Review of a two-helix minibinder against a Streptomyces IPT/TIG domain

The target is an IPT/TIG domain-containing protein from Streptomyces, and the chain used here may be only one domain of it. IPT/TIG domains have an immunoglobulin-like fold built from beta strands. The binder is an 89-residue minibinder that meets the target through two helices. Both the structures and the binding outcomes described here were computed from models of the two chains together; nothing was measured.

Target sequence: MPVPPNQGSTGGGDAVTLTGSHFTGTTDVRYGARRATSFMVISDTTTDTITPSGHGAVPVSVTTAGGTGTVGTFFYLPPPSFRIDPPPAGSRRTRSASPR

Starting binder sequence: SPEREARLEEKLIEAFNDFNIELQAMPADDREILAAMRQIHRAMRNSASARELGRRAIAVLKENRAKYPDLARKLERMIRRLERILAEN

Folding the sequences together gives this model.
Amino acid sequence: MPVPPNQGSTGGGDAVTLTGSHFTGTTDVRYGARRATSFMVISDTTTDTITPSGHGAVPVSVTTAGGTGTVGTFFYLPPPSFRIDPPPAGSRRTRSASPR
Amino acid sequence: SPEREARLEEKLIEAFNDFNIELQAMPADDREILAAMRQIHRAMRNSASARELGRRAIAVLKENRAKYPDLARKLERMIRRLERILAEN
């Protein structure tokens, strides 16, 4: 069952708290194939993480001496992008470059 | 370069993983280490690059070294490791 909020940037660096059980002794936290940038076991039921970079929807897993369990799914959202049309008036860049 | 950025990120991740495992091996629930790690994680948020993430983590580790003398040796070792990673990559 996914835990909201379970989404963030493709560049990583988002703080995500995992909830579950048996987190004591965690040796690895992964977002898909990539390790979390950092993790900190708060209690047997709670682990704080910083997400790595990535793409798409990935399983979030926790590994202890007892094995590896999936605790949810994380969704990487691409950053906003701009559609660049042929410039009818060059308005695409005027706000930042021309204080006149 | 993307390969250099990815390599740096991987080395930082390995260092943090080892550090957290080491801290979990400490006896008893240590509220000081939880507070320090939360500050480190807060500083890492929204970093534009792996290098910036590492620099921010080092800054917070140094601040906590002075604040929590019982952790000072572990924090110093981690600071030195992160500084080496940044210098070599």
């Amino acid at each position: 069952m996914p835990v909201p909020p379970n989404q963030g940037s493709t560049g990583g660096g988002d703080a995500v708290t995992l909830t579950g059980s048996h987190f004591t002794g965690t040796t690895d936290v992964r977002y898909g194939a990539r390790r979390a940038t950092s993790f900190m076991v708060i209690s047997d039921t709670t682990t704080d993480t910083i997400t790595p970079s990535g793409h798409g929807a990935v399983p979030v897993s926790v590994t202890t001496a007892g094995g590896t369990g999936t605790v949810g799914t994380f969704f990487y959202l691409p950053p906003p992008s701009f559609r660049i049309d042929p410039p009818p008036a060059g308005s695409r860049r005027t706000r930042s470059a021309s204080p006149r | 370069s993307p390969e250099r950025e990815a390599r740096l990120e991987e080395k930082l991740i390995e260092a943090f993983n080892d550090f957290n495992i080491e801290l979990q091996a400490m006896p008893a629930d240590d509220r000081e280490i939880l507070a320090a790690m939360r500050q480190i994680h807060r500083a890492m948020r929204n970093s534009a690059s792996a290098r910036e993430l590492g620099r921010r983590a080092i800054a917070v580790l140094k601040e906590n070294r002075a604040k929590y003398p019982d952790l000072a040796r572990k924090l110093e070792r981690m600071i030195r490791r992160l500084e080496r990673i940044l210098a070599e990559n």

The site on the target is a patch of strand residues, chiefly Thr37 to Ile42 with Asp48 and Ile50 alongside, bordered by loops at Phe23 to Thr26 and Arg34 to Ala36. It is mixed in character: Phe39, Met40, Val41 and Ile42 offer greasy surface, Arg34 and Arg35 carry positive charge, Asp48 carries negative charge, and exposed backbone in the loops can take hydrogen bonds. In the starting model, the binder's first helix lay over the loops and Phe39 with Ile13, Asn17, Asn20, Ile21 and Gln24. Its second helix covered Met40, Ser38 and Asp48 with Leu34, Met37, Arg38, His41 and Met44. Each mutant below carried one swap, made on the parent sequence, meaning the best design up to that point.

The N46H variant should bind the target less tightly than the parent sequence. Asn46 sits on the binder's second helix, where it made only marginal contact with the target's Gly13. With histidine there, the model gave no trustworthy placement, so no new contacts can be read. The old contact was too slight to explain the loss. Asn46 was kept.

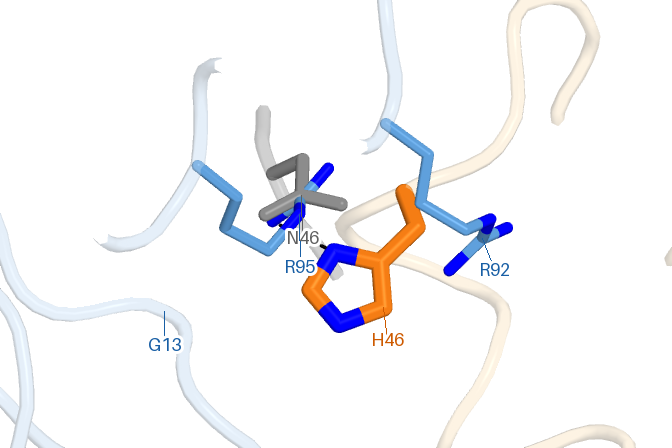
Close-up of the target bound by the N46H variant, with the old side chain in gray, the new one in orange, and target residues Gly13, Arg92 and Arg95 in blue. These views use one predicted model apiece and draw its polar contacts as dashes; some don't hold up in repeat predictions, and the text doesn't count them.

When it came to F16A, predicted binding to the target got far worse. Phe16, on the first helix, only grazed the target's Ser38 in the parent model, and the alanine mutant had no dependable pose. Alanine removes the whole aromatic ring, so the likely cost was lost bulk, though the contact with Ser38 alone would not have suggested so large a drop. Phe16 stayed.

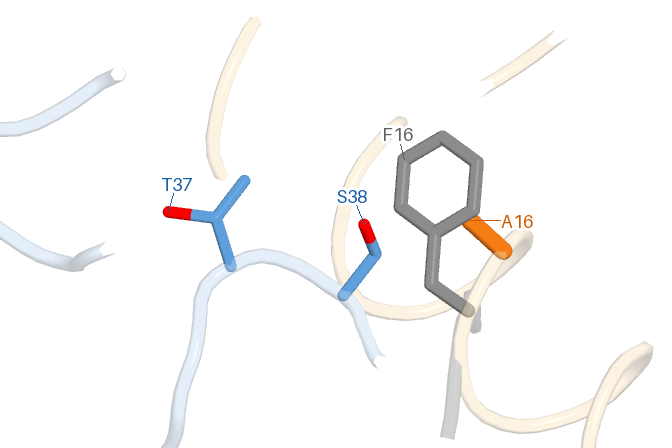
Close-up of the target bound by the F16A variant, with target residues Thr37 and Ser38 drawn.

Owing to I33V, the complex was predicted to weaken. Ile33 lies near the start of the second helix and had no lasting contact with the target in the parent model. The valine version could not be placed with confidence either. Valine is only slightly smaller and just as greasy, and the contacts do not say why it should matter. The parent sequence was unchanged.

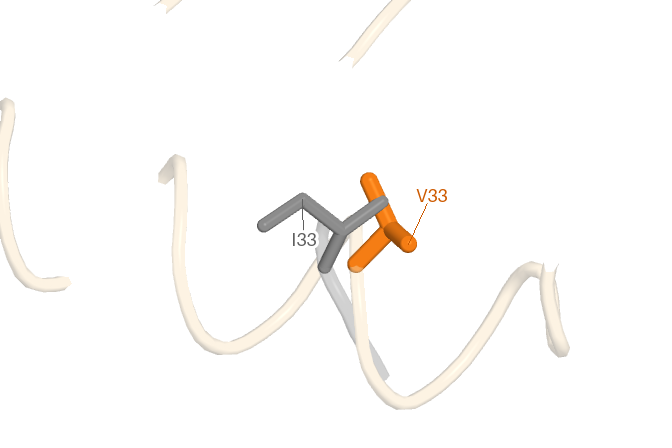
Close-up of the I33V variant laid onto the earlier design's pose, with no target residue close enough to be drawn.

The Q24T variant should bind the target less tightly than the parent sequence. Gln24, on the first helix, reached the loop at Gly25 and Thr26, where its side chain hydrogen-bonded to the backbone of both residues, and it also lay against Gly25 and Val41. The threonine mutant gave no reliable view of what replaced these contacts. Threonine is polar but shorter, so it probably could not reach the loop as glutamine did. Gln24 was retained.

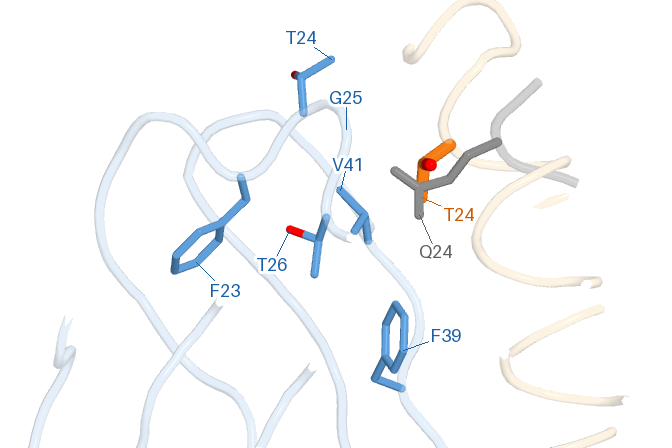
Close-up of the target bound by the Q24T variant, with target residues Phe23, Thr24, Gly25, Thr26, Phe39 and Val41 drawn.

When it came to R38Y, predicted binding got far worse. Arg38, on the second helix, formed a salt bridge with the target's Asp48. The tyrosine mutant's pose was too uncertain to read. Tyrosine has no positive charge to offer Asp48, and losing that pairing is the probable reason for the drop. Arginine remained in the parent sequence.

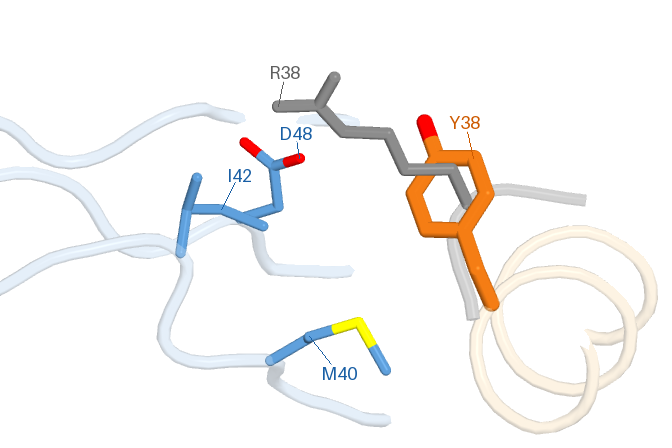
Close-up of the target bound by the R38Y variant, with target residues Met40, Ile42 and Asp48 drawn.

Owing to E9Q, the complex was predicted to weaken. Glu9, on the first helix, had just a glancing contact with the target's Thr37. The glutamine version yielded no pose worth interpreting. The swap keeps the size but removes a negative charge, and with Arg34 and Arg35 in this part of the target, that charge may have been helping from a distance. Glu9 was kept.

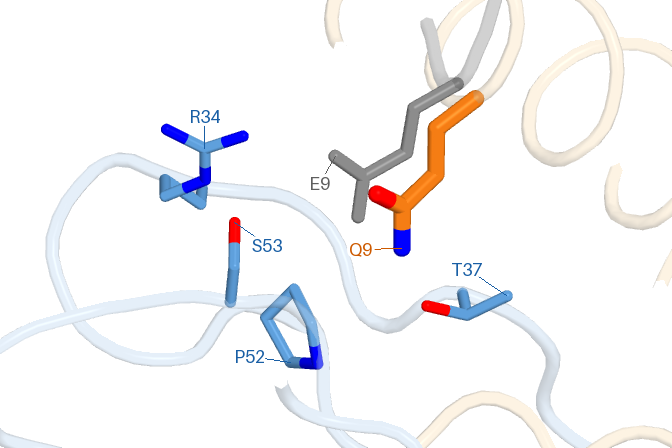
Close-up of the E9Q variant laid onto the earlier design's pose, with target residues Arg34, Thr37, Pro52 and Ser53 drawn.

The Q24L variant should bind the target far less tightly than the parent sequence. This returned to Gln24 and its hydrogen bonds to the backbone of Gly25 and Thr26. The leucine mutant again left no clear picture of the new contacts. Leucine has bulk but cannot hydrogen-bond through its side chain, which suggests that filling space beside Val41 does not make up for the lost polar contacts. Glutamine stayed.

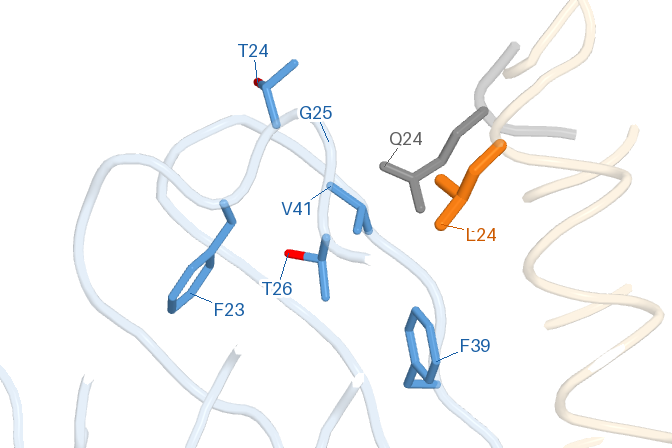
Close-up of the target bound by the Q24L variant, with target residues Phe23, Thr24, Gly25, Thr26, Phe39 and Val41 drawn.

When it came to M37V, predicted binding stayed about where it was. Met37, on the second helix, rested against the target's Met40, and so did the valine that replaced it. Both side chains are nonpolar, which probably explains why a greasy neighbor like Met40 accepted either one. With no gain to carry forward, the parent sequence kept methionine.

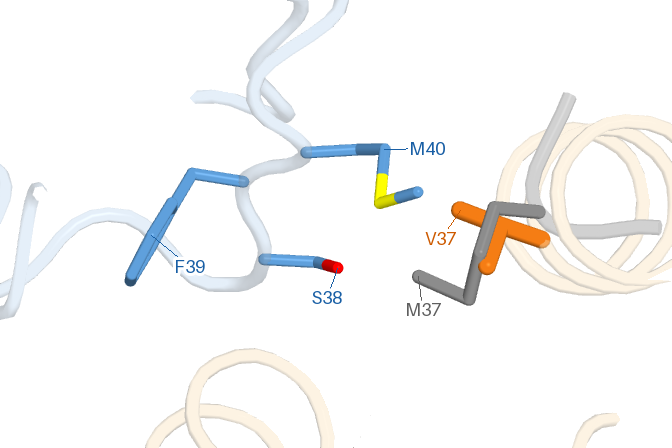
Close-up of the target bound by the M37V variant, with target residues Ser38, Phe39 and Met40 drawn.

Owing to Q24E, the complex was predicted to weaken greatly. The parent's Gln24 still held the loop backbone at Gly25 and Thr26 and touched Val41. With glutamate, the model lost any firm placement. Glutamate is nearly the same size as glutamine, so size is an unlikely culprit; the new negative charge, in place of a neutral amide, is the more plausible one. Gln24 was left in place.

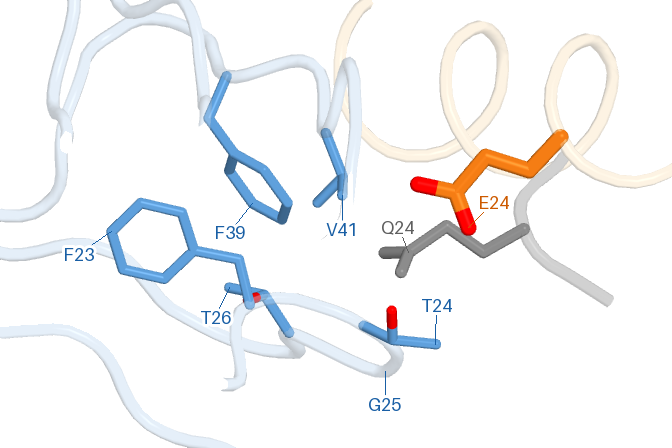
Close-up of the target bound by the Q24E variant, with target residues Phe23, Thr24, Gly25, Thr26, Phe39 and Val41 drawn.

The L34H variant should bind the target more tightly than the parent sequence. Leu34, on the second helix, had lain against the target's Met40 and Ile42. His34 kept Met40 but gave up Ile42 in this model. On contacts alone that looks like a small loss, so they do not explain the gain. L34H was carried forward into a new parent sequence.

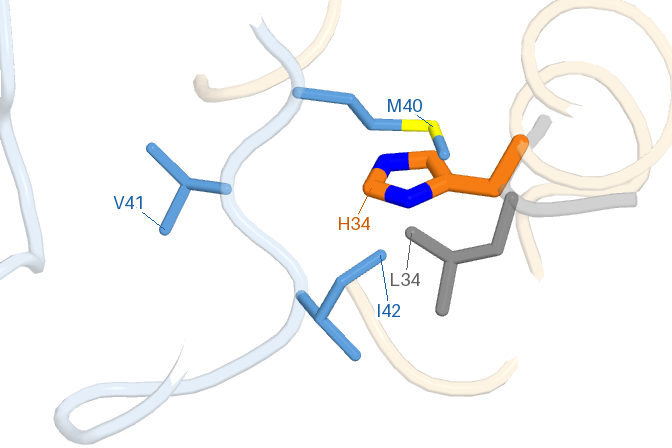
Close-up of the target bound by the L34H variant, with target residues Met40, Val41 and Ile42 drawn.

When it came to N20A, predicted binding got far better. Asn20, on the first helix, had used its side chain to hydrogen-bond to the backbone of Phe39 and had also touched Phe39 and Met40. Ala20 kept only the contact with Phe39, while the neighboring Asn17 gained a hydrogen bond to the backbone of Ala36. A small nonpolar side chain probably suits the surface of Phe39 better than a polar one. N20A joined L34H in the parent sequence.

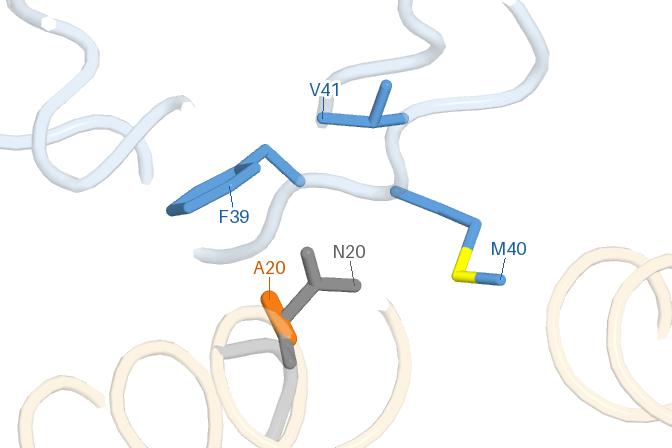
Close-up of the target bound by the N20A variant, with target residues Phe39, Met40 and Val41 drawn.

Owing to F16L, the complex was predicted to weaken greatly. Phe16 now lay squarely on Ser38, whereas Leu16 made only faint contact with Thr37 and Ser38, and Met44 lost its own hold on Ser38. Glu9 gained a salt bridge with Arg34 and Asn17 a contact with Arg35, yet neither rescued the mutant. Leucine is greasy and fairly large, so the aromatic ring itself seems to matter here. Phe16 stayed.

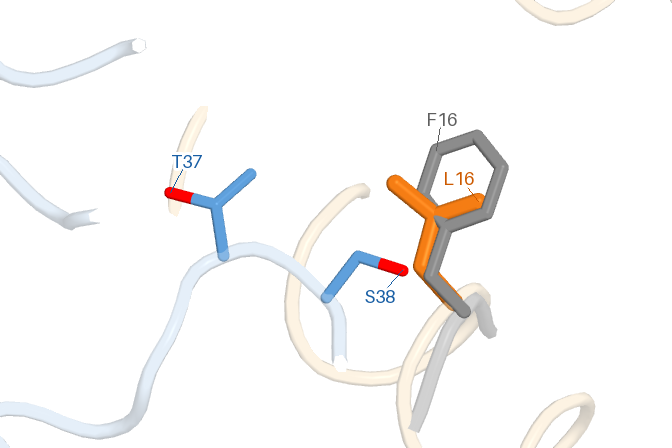
Close-up of the target bound by the F16L variant, with target residues Thr37 and Ser38 drawn.

The H41L variant should bind the target far less tightly than the parent sequence. His41, near the middle of the second helix's contact surface, hydrogen-bonded to Ser38 and lay against Ser38, Phe39 and Ile50. The leucine mutant produced no pose firm enough to compare. Leucine could still offer greasy contact but not the hydrogen bond, and that is the likeliest loss. His41 was retained.

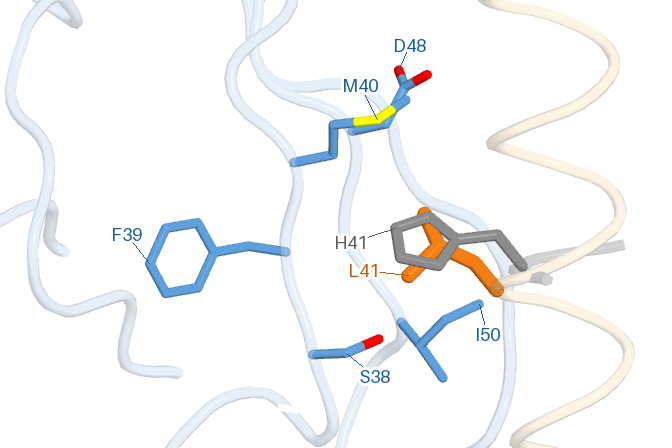
Close-up of the target bound by the H41L variant, with target residues Ser38, Phe39, Met40, Asp48 and Ile50 drawn.

When it came to F16V, predicted binding got far worse. The parent's Phe16 covered Ser38; the valine version could not be positioned with any certainty. Valine is smaller and has no ring, in keeping with the idea that this spot needs a large aromatic side chain. The parent sequence went on with phenylalanine.

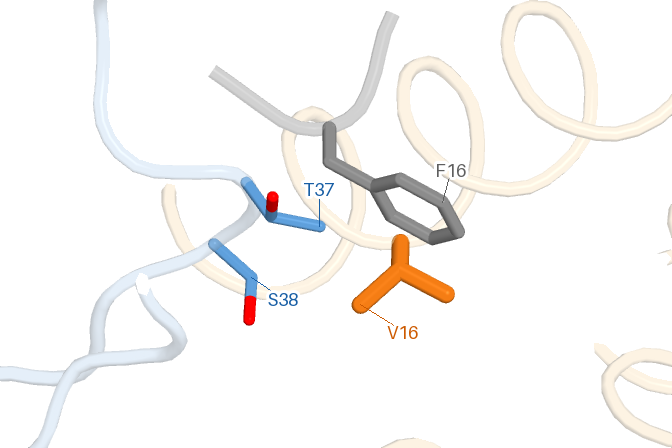
Close-up of the target bound by the F16V variant, with target residues Thr37 and Ser38 drawn.

Owing to M44H, the complex was predicted to weaken greatly. Met44, on the second helix, had touched Ser38 and Ile50. His44 kept Ile50 but exchanged Ser38 for Thr37. Elsewhere Asn17 gained a hydrogen bond to the backbone of Thr37, and Ile13 lost its contact with Arg35. A more polar ring is probably a poorer partner for Ile50 than methionine's flexible, greasy chain. Met44 was kept.

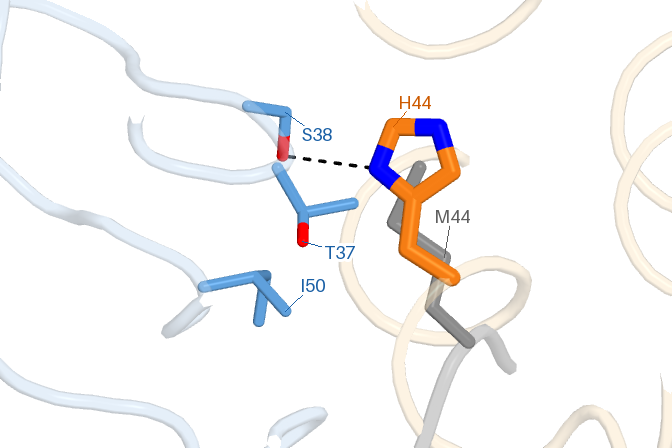
Close-up of the target bound by the M44H variant, with target residues Thr37, Ser38 and Ile50 drawn.

The I13V variant should bind the target more tightly than the parent sequence. Ile13, on the first helix, had touched Arg35 and Thr37. Val13 kept Thr37 and let go of Arg35, which Asn17 then took up. The slightly smaller side chain may have made room for that exchange. I13V was carried forward with L34H and N20A.

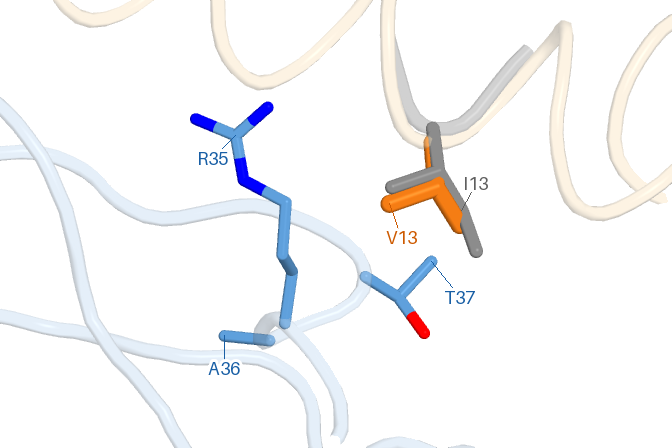
Close-up of the target bound by the I13V variant, with target residues Arg35, Ala36 and Thr37 drawn.

The best design overall was therefore the starting sequence with I13V, N20A and L34H, and it was predicted to bind far more tightly than the start.

Final binder sequence: SPEREARLEEKLVEAFNDFAIELQAMPADDREIHAAMRQIHRAMRNSASARELGRRAIAVLKENRAKYPDLARKLERMIRRLERILAEN

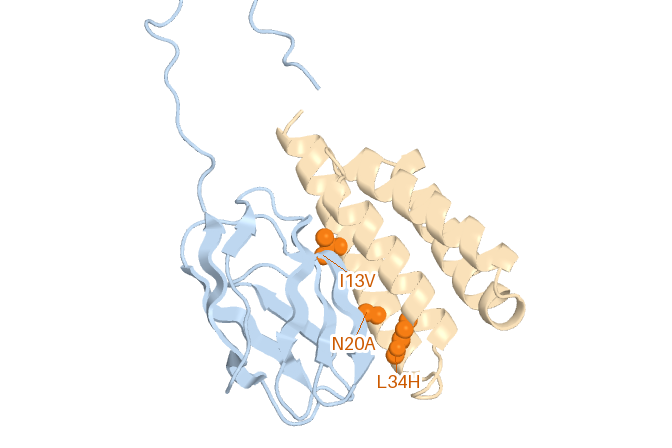
The whole final complex, with the target in pale blue, the binder in pale orange, and the side chains that differ from the start shown as orange spheres.

For this target, the predictions favor a first helix that presents a large aromatic side chain at position 16, over Ser38; alanine, leucine and valine were all far worse there. They also favor glutamine at 24, hydrogen-bonded to the backbone of Gly25 and Thr26, because a shorter, a greasy and a charged replacement each lost ground. Position 20 prefers a small nonpolar residue against Phe39, and position 13 a modest greasy one against Thr37. Asn17, never varied, ended by touching Arg35 and Phe39 and hydrogen-bonding to the backbone of Ala36. A negative charge at position 9 is worth keeping, since it pairs with Arg34 in the final model.

On the second helix, histidine at 41 looks important for its hydrogen bond to Ser38, and methionine at 44 for its contacts with Ser38 and Ile50. Position 37 needs only something greasy against Met40, as methionine and valine did equally well. Histidine at 34 was favored over leucine, for reasons the contacts leave open. Arginine at 38 is safer than tyrosine, although its salt bridge with Asp48 does not appear in the final interface, so its role is less certain. The swaps at 33 and 46 both did harm without a clear cause, which is a reason for caution even where contact looks slight. Above all, the predictions advise against trimming Phe16, putting a charge or a purely greasy side chain at 24, or giving up the polar contact at 41.